The target is the flagellar motor protein MotB from Bacteroidota.

Target sequence: MQDTKLLFFFFLTGSMFTLQAQKMNAPSSQADKPIDIIKVYEMVVAEGYESSQIFETLATENFYLSNFEEAKKWFEKLFALNPNPEPLAYYRYAKSLEALKDLEKANQYLALYNSKLNK

Starting nanobody, numbered sequentially along the chain: QVQLVETGGGLVQPGGSLRLSCTASGFTFSKSIMTWYRQAPGKQRELVAVISSKGDQKNYTDSVRGRFTISRDNTKNMVYLQMNSLKPEDTAVYYCNVMFGNSWGQGTQVTVSS

Folding the sequences together gives this model.
Amino acid sequence: MQDTKLLFFFFLTGSMFTLQAQKMNAPSSQADKPIDIIKVYEMVVAEGYESSQIFETLATENFYLSNFEEAKKWFEKLFALNPNPEPLAYYRYAKSLEALKDLEKANQYLALYNSKLNK
Amino acid sequence: QVQLVETGGGLVQPGGSLRLSCTASGFTFSKSIMTWYRQAPGKQRELVAVISSKGDQKNYTDSVRGRFTISRDNTKNMVYLQMNSLKPEDTAVYYCNVMFGNSWGQGTQVTVSS
């Protein structure tokens, strides 16, 4: 089972990131995190605010934390509100479904993603 | 029309305490999520604390959790930030706002230095 540290930042750059990732594995003075945006936006939704930006943020943050059931829920709310989301939303949704073993639906959404980007 | 007035900042030694106040007008305060932000020199403004419209849910950045307490008084349209065990890294201008608001007050300076 992989350690659930935030690897999103680590995979996006090729410079000195490997060295910093090794330092970040130390359990020392952990850098202070920004406010927990998932908890804040869940409170915002509970108060009746709904927008594709809020749902997309909740879906994407949960996806990168490997919270795939929650990511699936928020992607489905995003799609219900916004009929033309960014194509990457379909990719992340499909990967969430794949992690949840819903492989038939995952493959359908991977095909949809590929049809929108041809990449 | 949205007006936000922050008060209560000052110079304090490490380990000290301050209580910030924010008077808000121009919106339905009792139905609004309220926030505190801070901005240190050369840094972007960061969200520090959030309080639900009824005051029953609160969220904090990890660096202040257990030291800062956000609260509100809906009868007075005020939001507060009690800051205890202050550290030099808490030095910043502090701003209150309504969640997603784009109008800002002048803020109140908090300086933690020996």
């Amino acid at each position: 089972m992989q350690d659930t540290k935030l690897l999103f930042f680590f995979f996006l750059t090729g410079s000195m990131f490997t060295l910093q990732a090794q330092k970040m594995n130390a359990p020392s003075s952990q850098a202070d995190k920004p406010i927990d945006i998932i908890k804040v936006y869940e409170m915002v939704v509970a108060e009746g605010y709904e927008s594709s930006q809020i749902f997309e943020t909740l879906a994407t943050e949960n996806f990168y934390l490997s919270n795939f059931e929650e990511a699936k829920k928020w992607f489905e709310k995003l799609f219900a509100l916004n009929p033309n989301p960014e194509p990457l939303a379909y990719y992340r949704y499909a990967k969430s479904l794949e992690a949840l073993k819903d492989l038939e639906k995952a493959n359908q959404y991977l095909a949809l993603y590929n049809s929108k980007l041809n990449k | 029309q949205v007006q936000l007035v922050e008060t209560g900042g000052g110079l304090v030694q490490p380990g000290g305490s301050l209580r910030l106040s924010c008077t808000a007008s121009g919106f339905t305060f009792s139905k609004s999520i309220m926030t505190w932000y801070r901005q240190a020199p050369g840094k972007q403004r960061e969200l520090v604390a959030v309080i639900s419209s009824k005051g029953d849910q609160k969220n904090y950045t990890d660096s202040v959790r257990g030291r800062f307490t956000i609260s509100r008084d809906n009868t007075k349209n005020m939001v507060y930030l009690q800051m205890n065990s202050l550290k030099p890294e808490d030095t910043a201008v502090y701003y209150c706002n309504v969640m997603f608001g784009n109008s800002w007050g002048q803020g109140t300076q908090v300086t933690v230095s020996s």

All structures and binding outcomes here are computed predictions, and none has been measured.

## Design 1

Problem: In the starting nanobody, the first baseline, K31 in CDR1 grazes target E47 and Y49, while F100 in CDR3 rests against target Y41, V44 and I54. What does K31H+F100Y do?

Solution: Predicted affinity is far lower, and no reliable bound structure emerges. The added hydroxyl may suit that largely nonpolar patch poorly, but either replacement could be responsible.

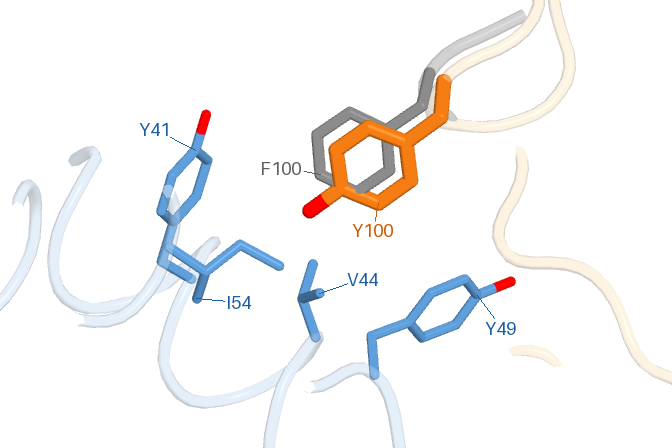
F100Y overlaid on the baseline pose, with the old side chain gray, the new one orange, and target Y41, V44, Y49 and I54 blue. Each close-up shows one of several predicted models, with close polar atoms joined by dashes; the text goes by what most predictions agree on, which may be fewer bonds.

## Design 2

Problem: Binder I33 in CDR1 lies against target M43, V44 and E47, and N59 in CDR2 touches target V40. How does I33Y+N59H fare?

Solution: It scores far below the baseline, and the model cannot place it with confidence. Both side chains grow, so crowding against the target helix is possible.

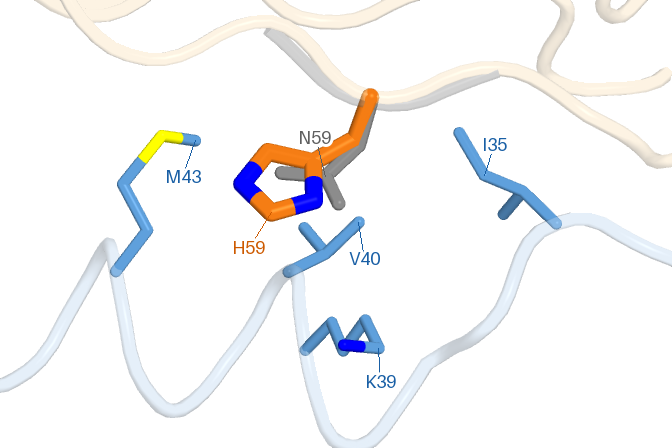
N59H overlaid on the baseline pose, near target I35, K39, V40 and M43.

## Design 3

Problem: In CDR2, S53 hydrogen-bonds to target E47, and Q57 touches target M43. What follows from S53K+Q57T?

Solution: Predicted affinity is about unchanged, so the baseline stays. Binder K53 hydrogen-bonds to target E47 and reaches Y49, while binder T57 keeps the M43 contact. Binder D56 now sits near the similarly negative E47, which may offset any benefit.

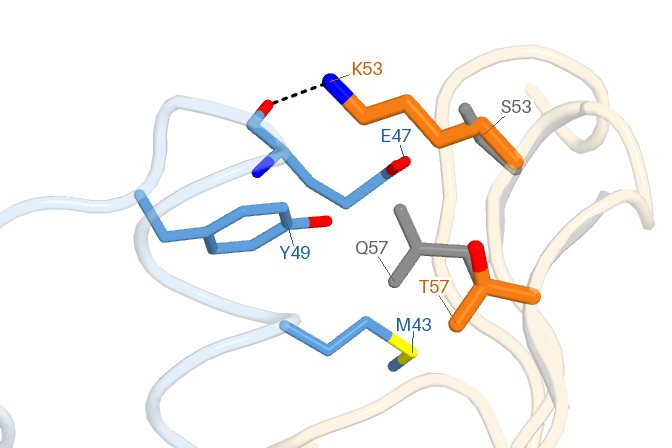
S53K+Q57T near target M43, E47 and Y49, with the old binder overlaid on the new pose.

## Design 4

Problem: Binder F100 presents its ring to target Y41, V44 and I54. What is the effect of F100I?

Solution: The predicted loss is large, with no dependable pose. Isoleucine is also hydrophobic, so the patch probably needs the reach or flat shape of phenylalanine as well.

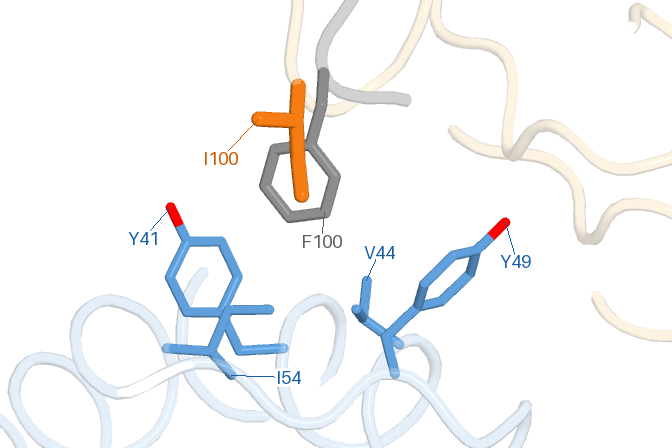
F100I beside target Y41, V44, Y49 and I54.

## Design 5

Problem: Binder N59 meets target V40, and binder F100 covers target Y41, V44 and I54. How does N59P+F100H compare?

Solution: By the model it is much less likely to bind, and its placement is uncertain. Proline may strain the CDR2 backbone and histidine may be too polar, though their effects cannot be separated.

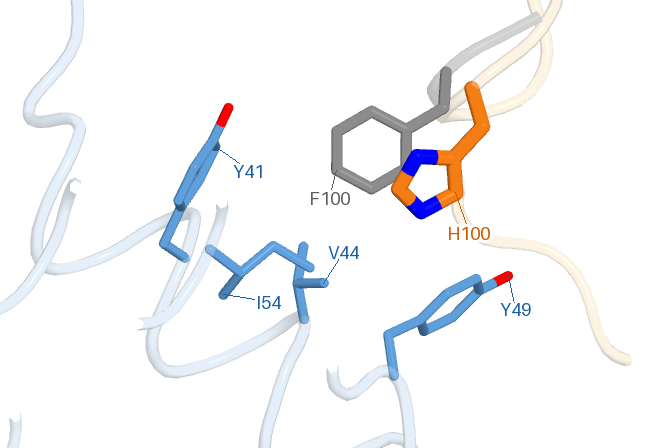
F100H overlaid on the baseline pose, near target Y41, V44, Y49 and I54.

## Design 6

Problem: Binder S53 hydrogen-bonds to target E47, and binder N59 touches target V40. What does S53K+N59F do?

Solution: It brings a predicted gain and becomes the baseline. K53 retains hydrogen bonding to E47, and F59 spreads across target K33, I35, K39, V40 and M43. The pose shifts: binder Q57 hydrogen-bonds to target K33 and binder Y60 meets target D32, while binder V50 and T61 lose packing contacts. The ring's broad nonpolar contact plausibly explains the gain, though N59F is not tested alone.

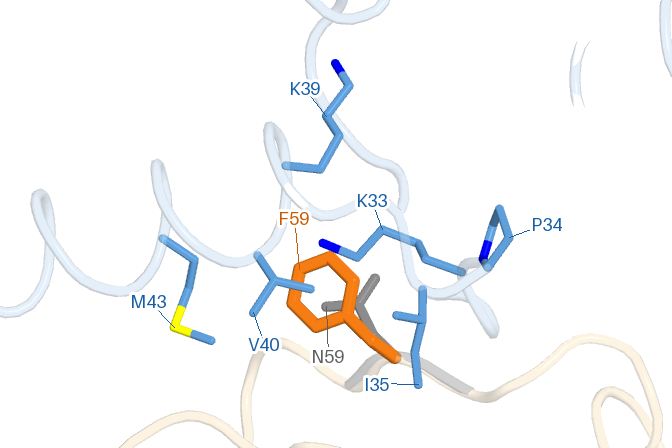
N59F among target K33, P34, I35, K39, V40 and M43, with the old binder overlaid on the new pose.

## Design 7

Problem: Binder F59 spans the target surface around I35 and V40, and binder F100 now touches target Y41, V44, Y49 and I54. Where does F59N+F100P land?

Solution: It scores far below the baseline, without a trustworthy structure. Removing both rings probably strips nonpolar contact from both patches, and proline may also distort CDR3.

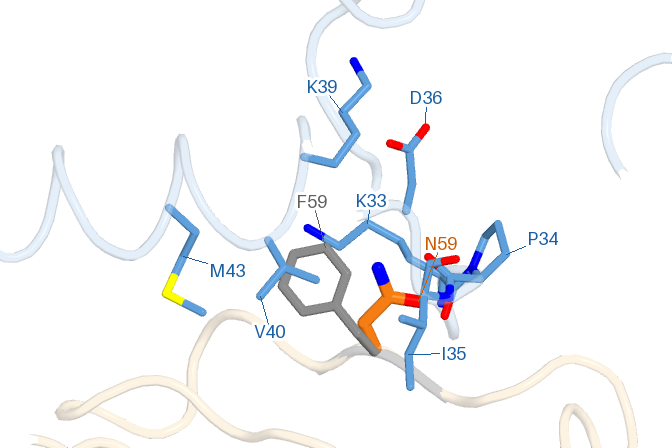
F59N overlaid on the baseline pose, near target K33, I35, K39, V40 and M43.

## Design 8

Problem: In CDR2, S52 sits against target M43, and K53 hydrogen-bonds to target E47. What comes of S52F+K53S?

Solution: Predicted affinity is much lower, and the model settles on no clear pose. The starting nanobody accommodates S53, so suspicion falls on F52, which may not fit beside M43.

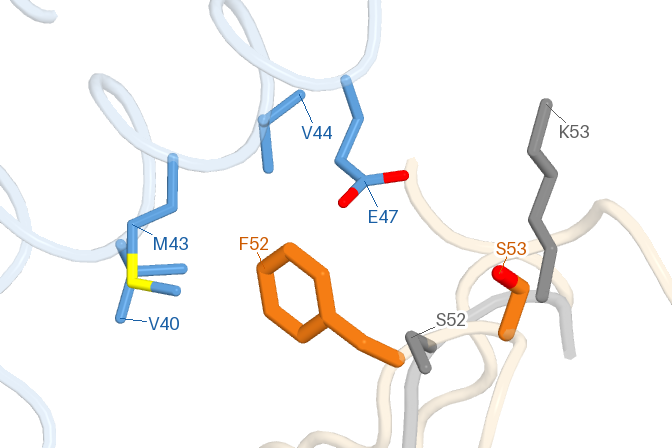
S52F+K53S beside target V40, M43, V44 and E47.

## Design 9

Problem: Binder F59 and F100 cover the patches around target V40 and V44, respectively. How does F59N+F100D fare?

Solution: A large predicted loss follows, with no reliable complex. Beyond the removal of both rings, placing a charge against nonpolar side chains is probably costly.

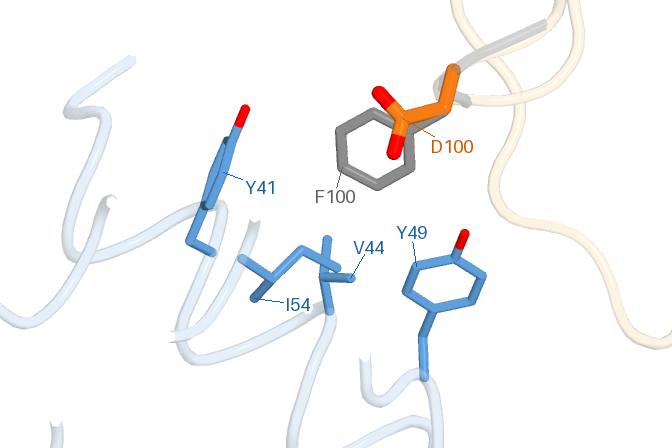
F100D overlaid on the baseline pose, near target Y41, V44, Y49 and I54.

## Design 10

Problem: K58 in CDR2 only brushes target A31 and K33. What does K58R change?

Solution: Predicted affinity is higher, and R58 joins the baseline. It forms a salt bridge with target D32 and a backbone-to-backbone hydrogen bond with target K33, while binder G66 loses its backbone bond to D32. The charge is unchanged, so arginine's longer reach and broader charged group probably matter.

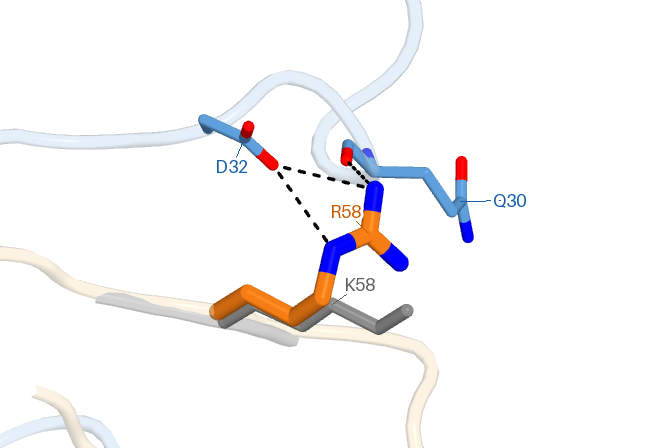
K58R beside target Q30 and D32.

## Design 11

Problem: Binder K31 grazes target Y49, while binder K53 lies against target E47 and makes hydrogen bonds involving each residue's backbone. What about K31T+K53N?

Solution: This design is far less likely to bind, by the model. T31 gains a backbone hydrogen bond to Y49. N53 still touches and hydrogen-bonds to E47, but the bonds involving backbone disappear. That may explain the result, although T31 could contribute.

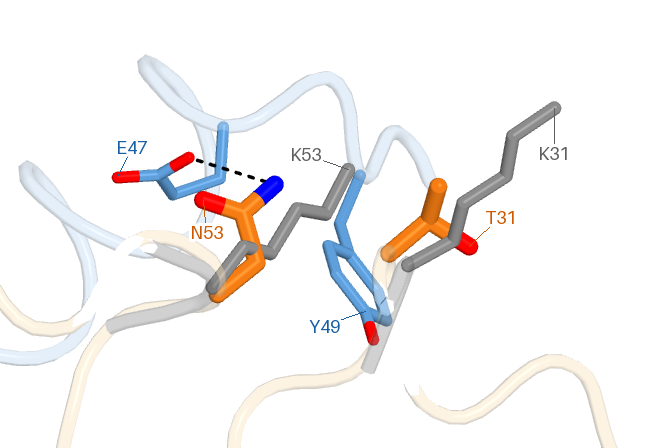
K31T+K53N beside target E47 and Y49.

## Design 12

Problem: Binder R58 pairs with target D32 and K33, and binder F100 covers the patch around target V44. What does R58K+F100D do?

Solution: It scores far below the baseline and cannot be placed reliably. It undoes the favorable arginine replacement and again offers a carboxylate to a nonpolar surface, so both changes probably hurt.

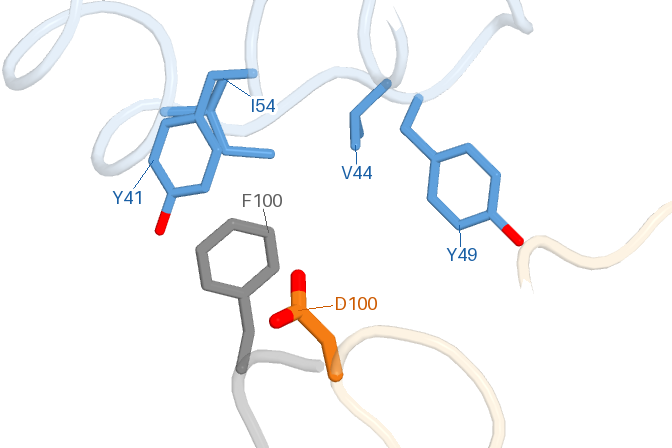
F100D beside target Y41, V44, Y49 and I54.

## Design 13

Problem: In CDR1, K31 and S32 each make only glancing contact with target Y49. How does K31S+S32R compare?

Solution: It scores above the baseline, and both replacements carry forward. S31 remains marginal, whereas R32 hydrogen-bonds to Y49. That bond is the likeliest reason, though neither replacement is tested separately.

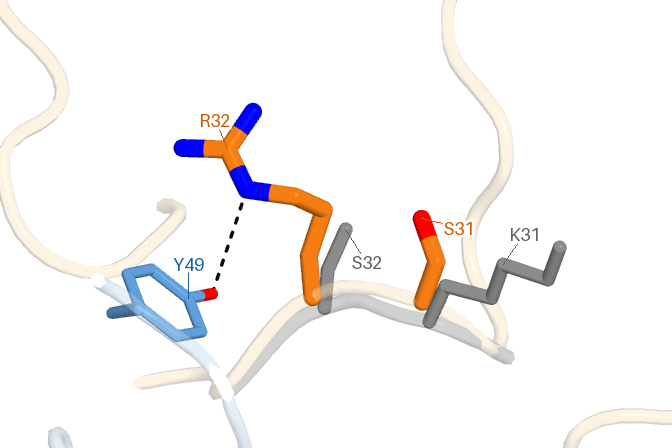
K31S+S32R beside target Y49.

## Design 14

Problem: Binder F100 contacts target Y41, V44, Y49 and I54. What is the effect of F100L?

Solution: The result is a predicted loss. L100 keeps only the I54 contact, suggesting that a branched aliphatic side chain cannot span the surface that the ring covers.

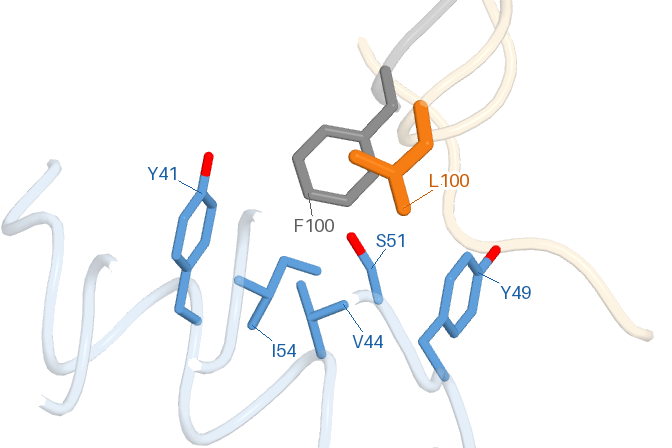
F100L beside target Y41, V44, Y49, S51 and I54.

## Design 15

Problem: Binder I33 nestles among target M43, V44, E47 and Y49, with a backbone hydrogen bond to Y49. How does I33L fare?

Solution: Predicted affinity is far lower. L33 keeps the same partners and the hydrogen bond, so the contacts do not explain the drop. Isoleucine's branching nearer the backbone may fit better.

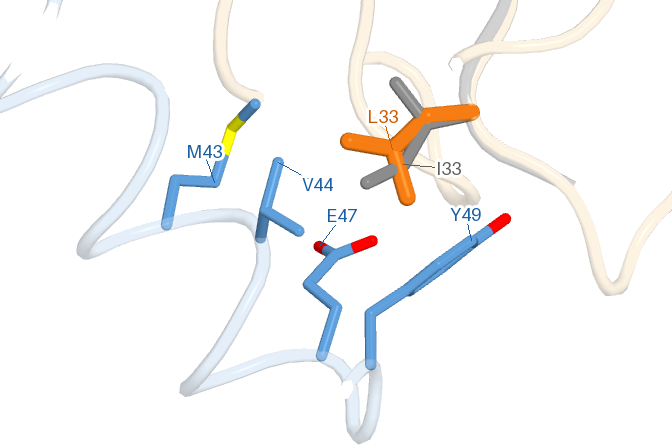
I33L among target M43, V44, E47 and Y49, with the old binder overlaid on the new pose.

## Design 16

Problem: Binder F100 rests on target Y41, V44, Y49 and I54. What does F100Y do on its own?

Solution: It causes a large predicted loss. Y100 keeps the other partners but loses Y41, and binder M99 leaves target V44. Accommodating the hydroxyl may displace CDR3, which could also help explain design 1.

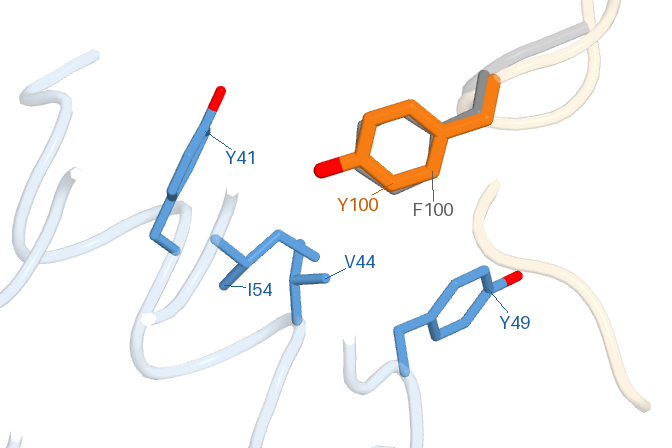
F100Y near target Y41, V44, Y49 and I54, with the old binder overlaid on the new pose.

## Design 17

Problem: Binder Q57 hydrogen-bonds to target K33 and touches M43. What follows from Q57T?

Solution: The design scores about level with the baseline, which keeps Q57. T57 lies against both K33 and M43 without the hydrogen bond, suggesting that the bond adds little or that packing compensates.

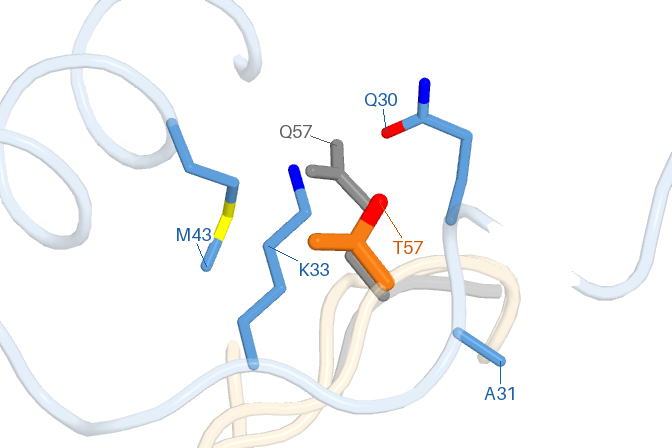
Q57T beside target Q30, A31, K33 and M43.

## Design 18

Problem: Binder F59 contacts target K33, I35, K39, V40 and M43, and binder F100 covers the patch around target V44. How does F59M+F100W compare?

Solution: By the model it is much less likely to bind, and no convincing pose appears. Tryptophan may be too bulky and methionine too flexible, but either could account for the result.

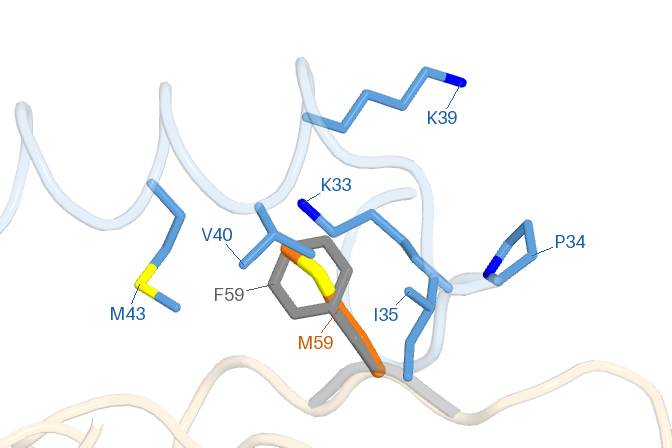
F59M overlaid on the baseline pose, near target K33, P34, I35, K39, V40 and M43.

## The resulting nanobody

Design 13 is the best overall. It carries K31S+S32R+S53K+K58R+N59F, has a confidently modelled interface, and scores far above the start.

Final sequence: QVQLVETGGGLVQPGGSLRLSCTASGFTFSSRIMTWYRQAPGKQRELVAVISKKGDQRFYTDSVRGRFTISRDNTKNMVYLQMNSLKPEDTAVYYCNVMFGNSWGQGTQVTVSS

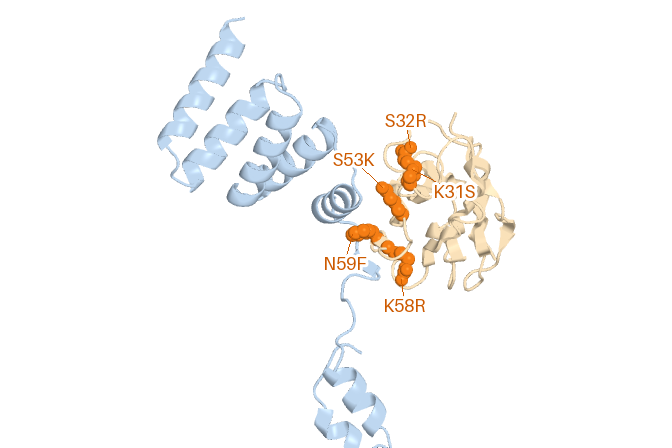
The whole final complex, with the target pale blue, the binder pale orange, and side chains that differ from the start as orange spheres.

## What MotB wants from a binder

The predictions favor closely fitted hydrophobic side chains along the target helix bearing V40, M43 and V44: isoleucine at binder position 33 and phenylalanine at 59 and 100. Single replacements support I33 and F100, while the case for F59 rests on paired changes and its contacts.

Around this core, they favor long polar side chains on the binder: R58 for a salt bridge to target D32 and, less certainly, R32 for a hydrogen bond to target Y49 and K53 against target E47. Binder position 57 accepts glutamine or threonine.

The predictions argue against leucine at binder position 33, against aliphatic, polar or larger substitutes for F100, and tentatively against bulk at 52 or asparagine at 53. In the core, shape appears to matter so much that even conservative replacements lower predicted affinity.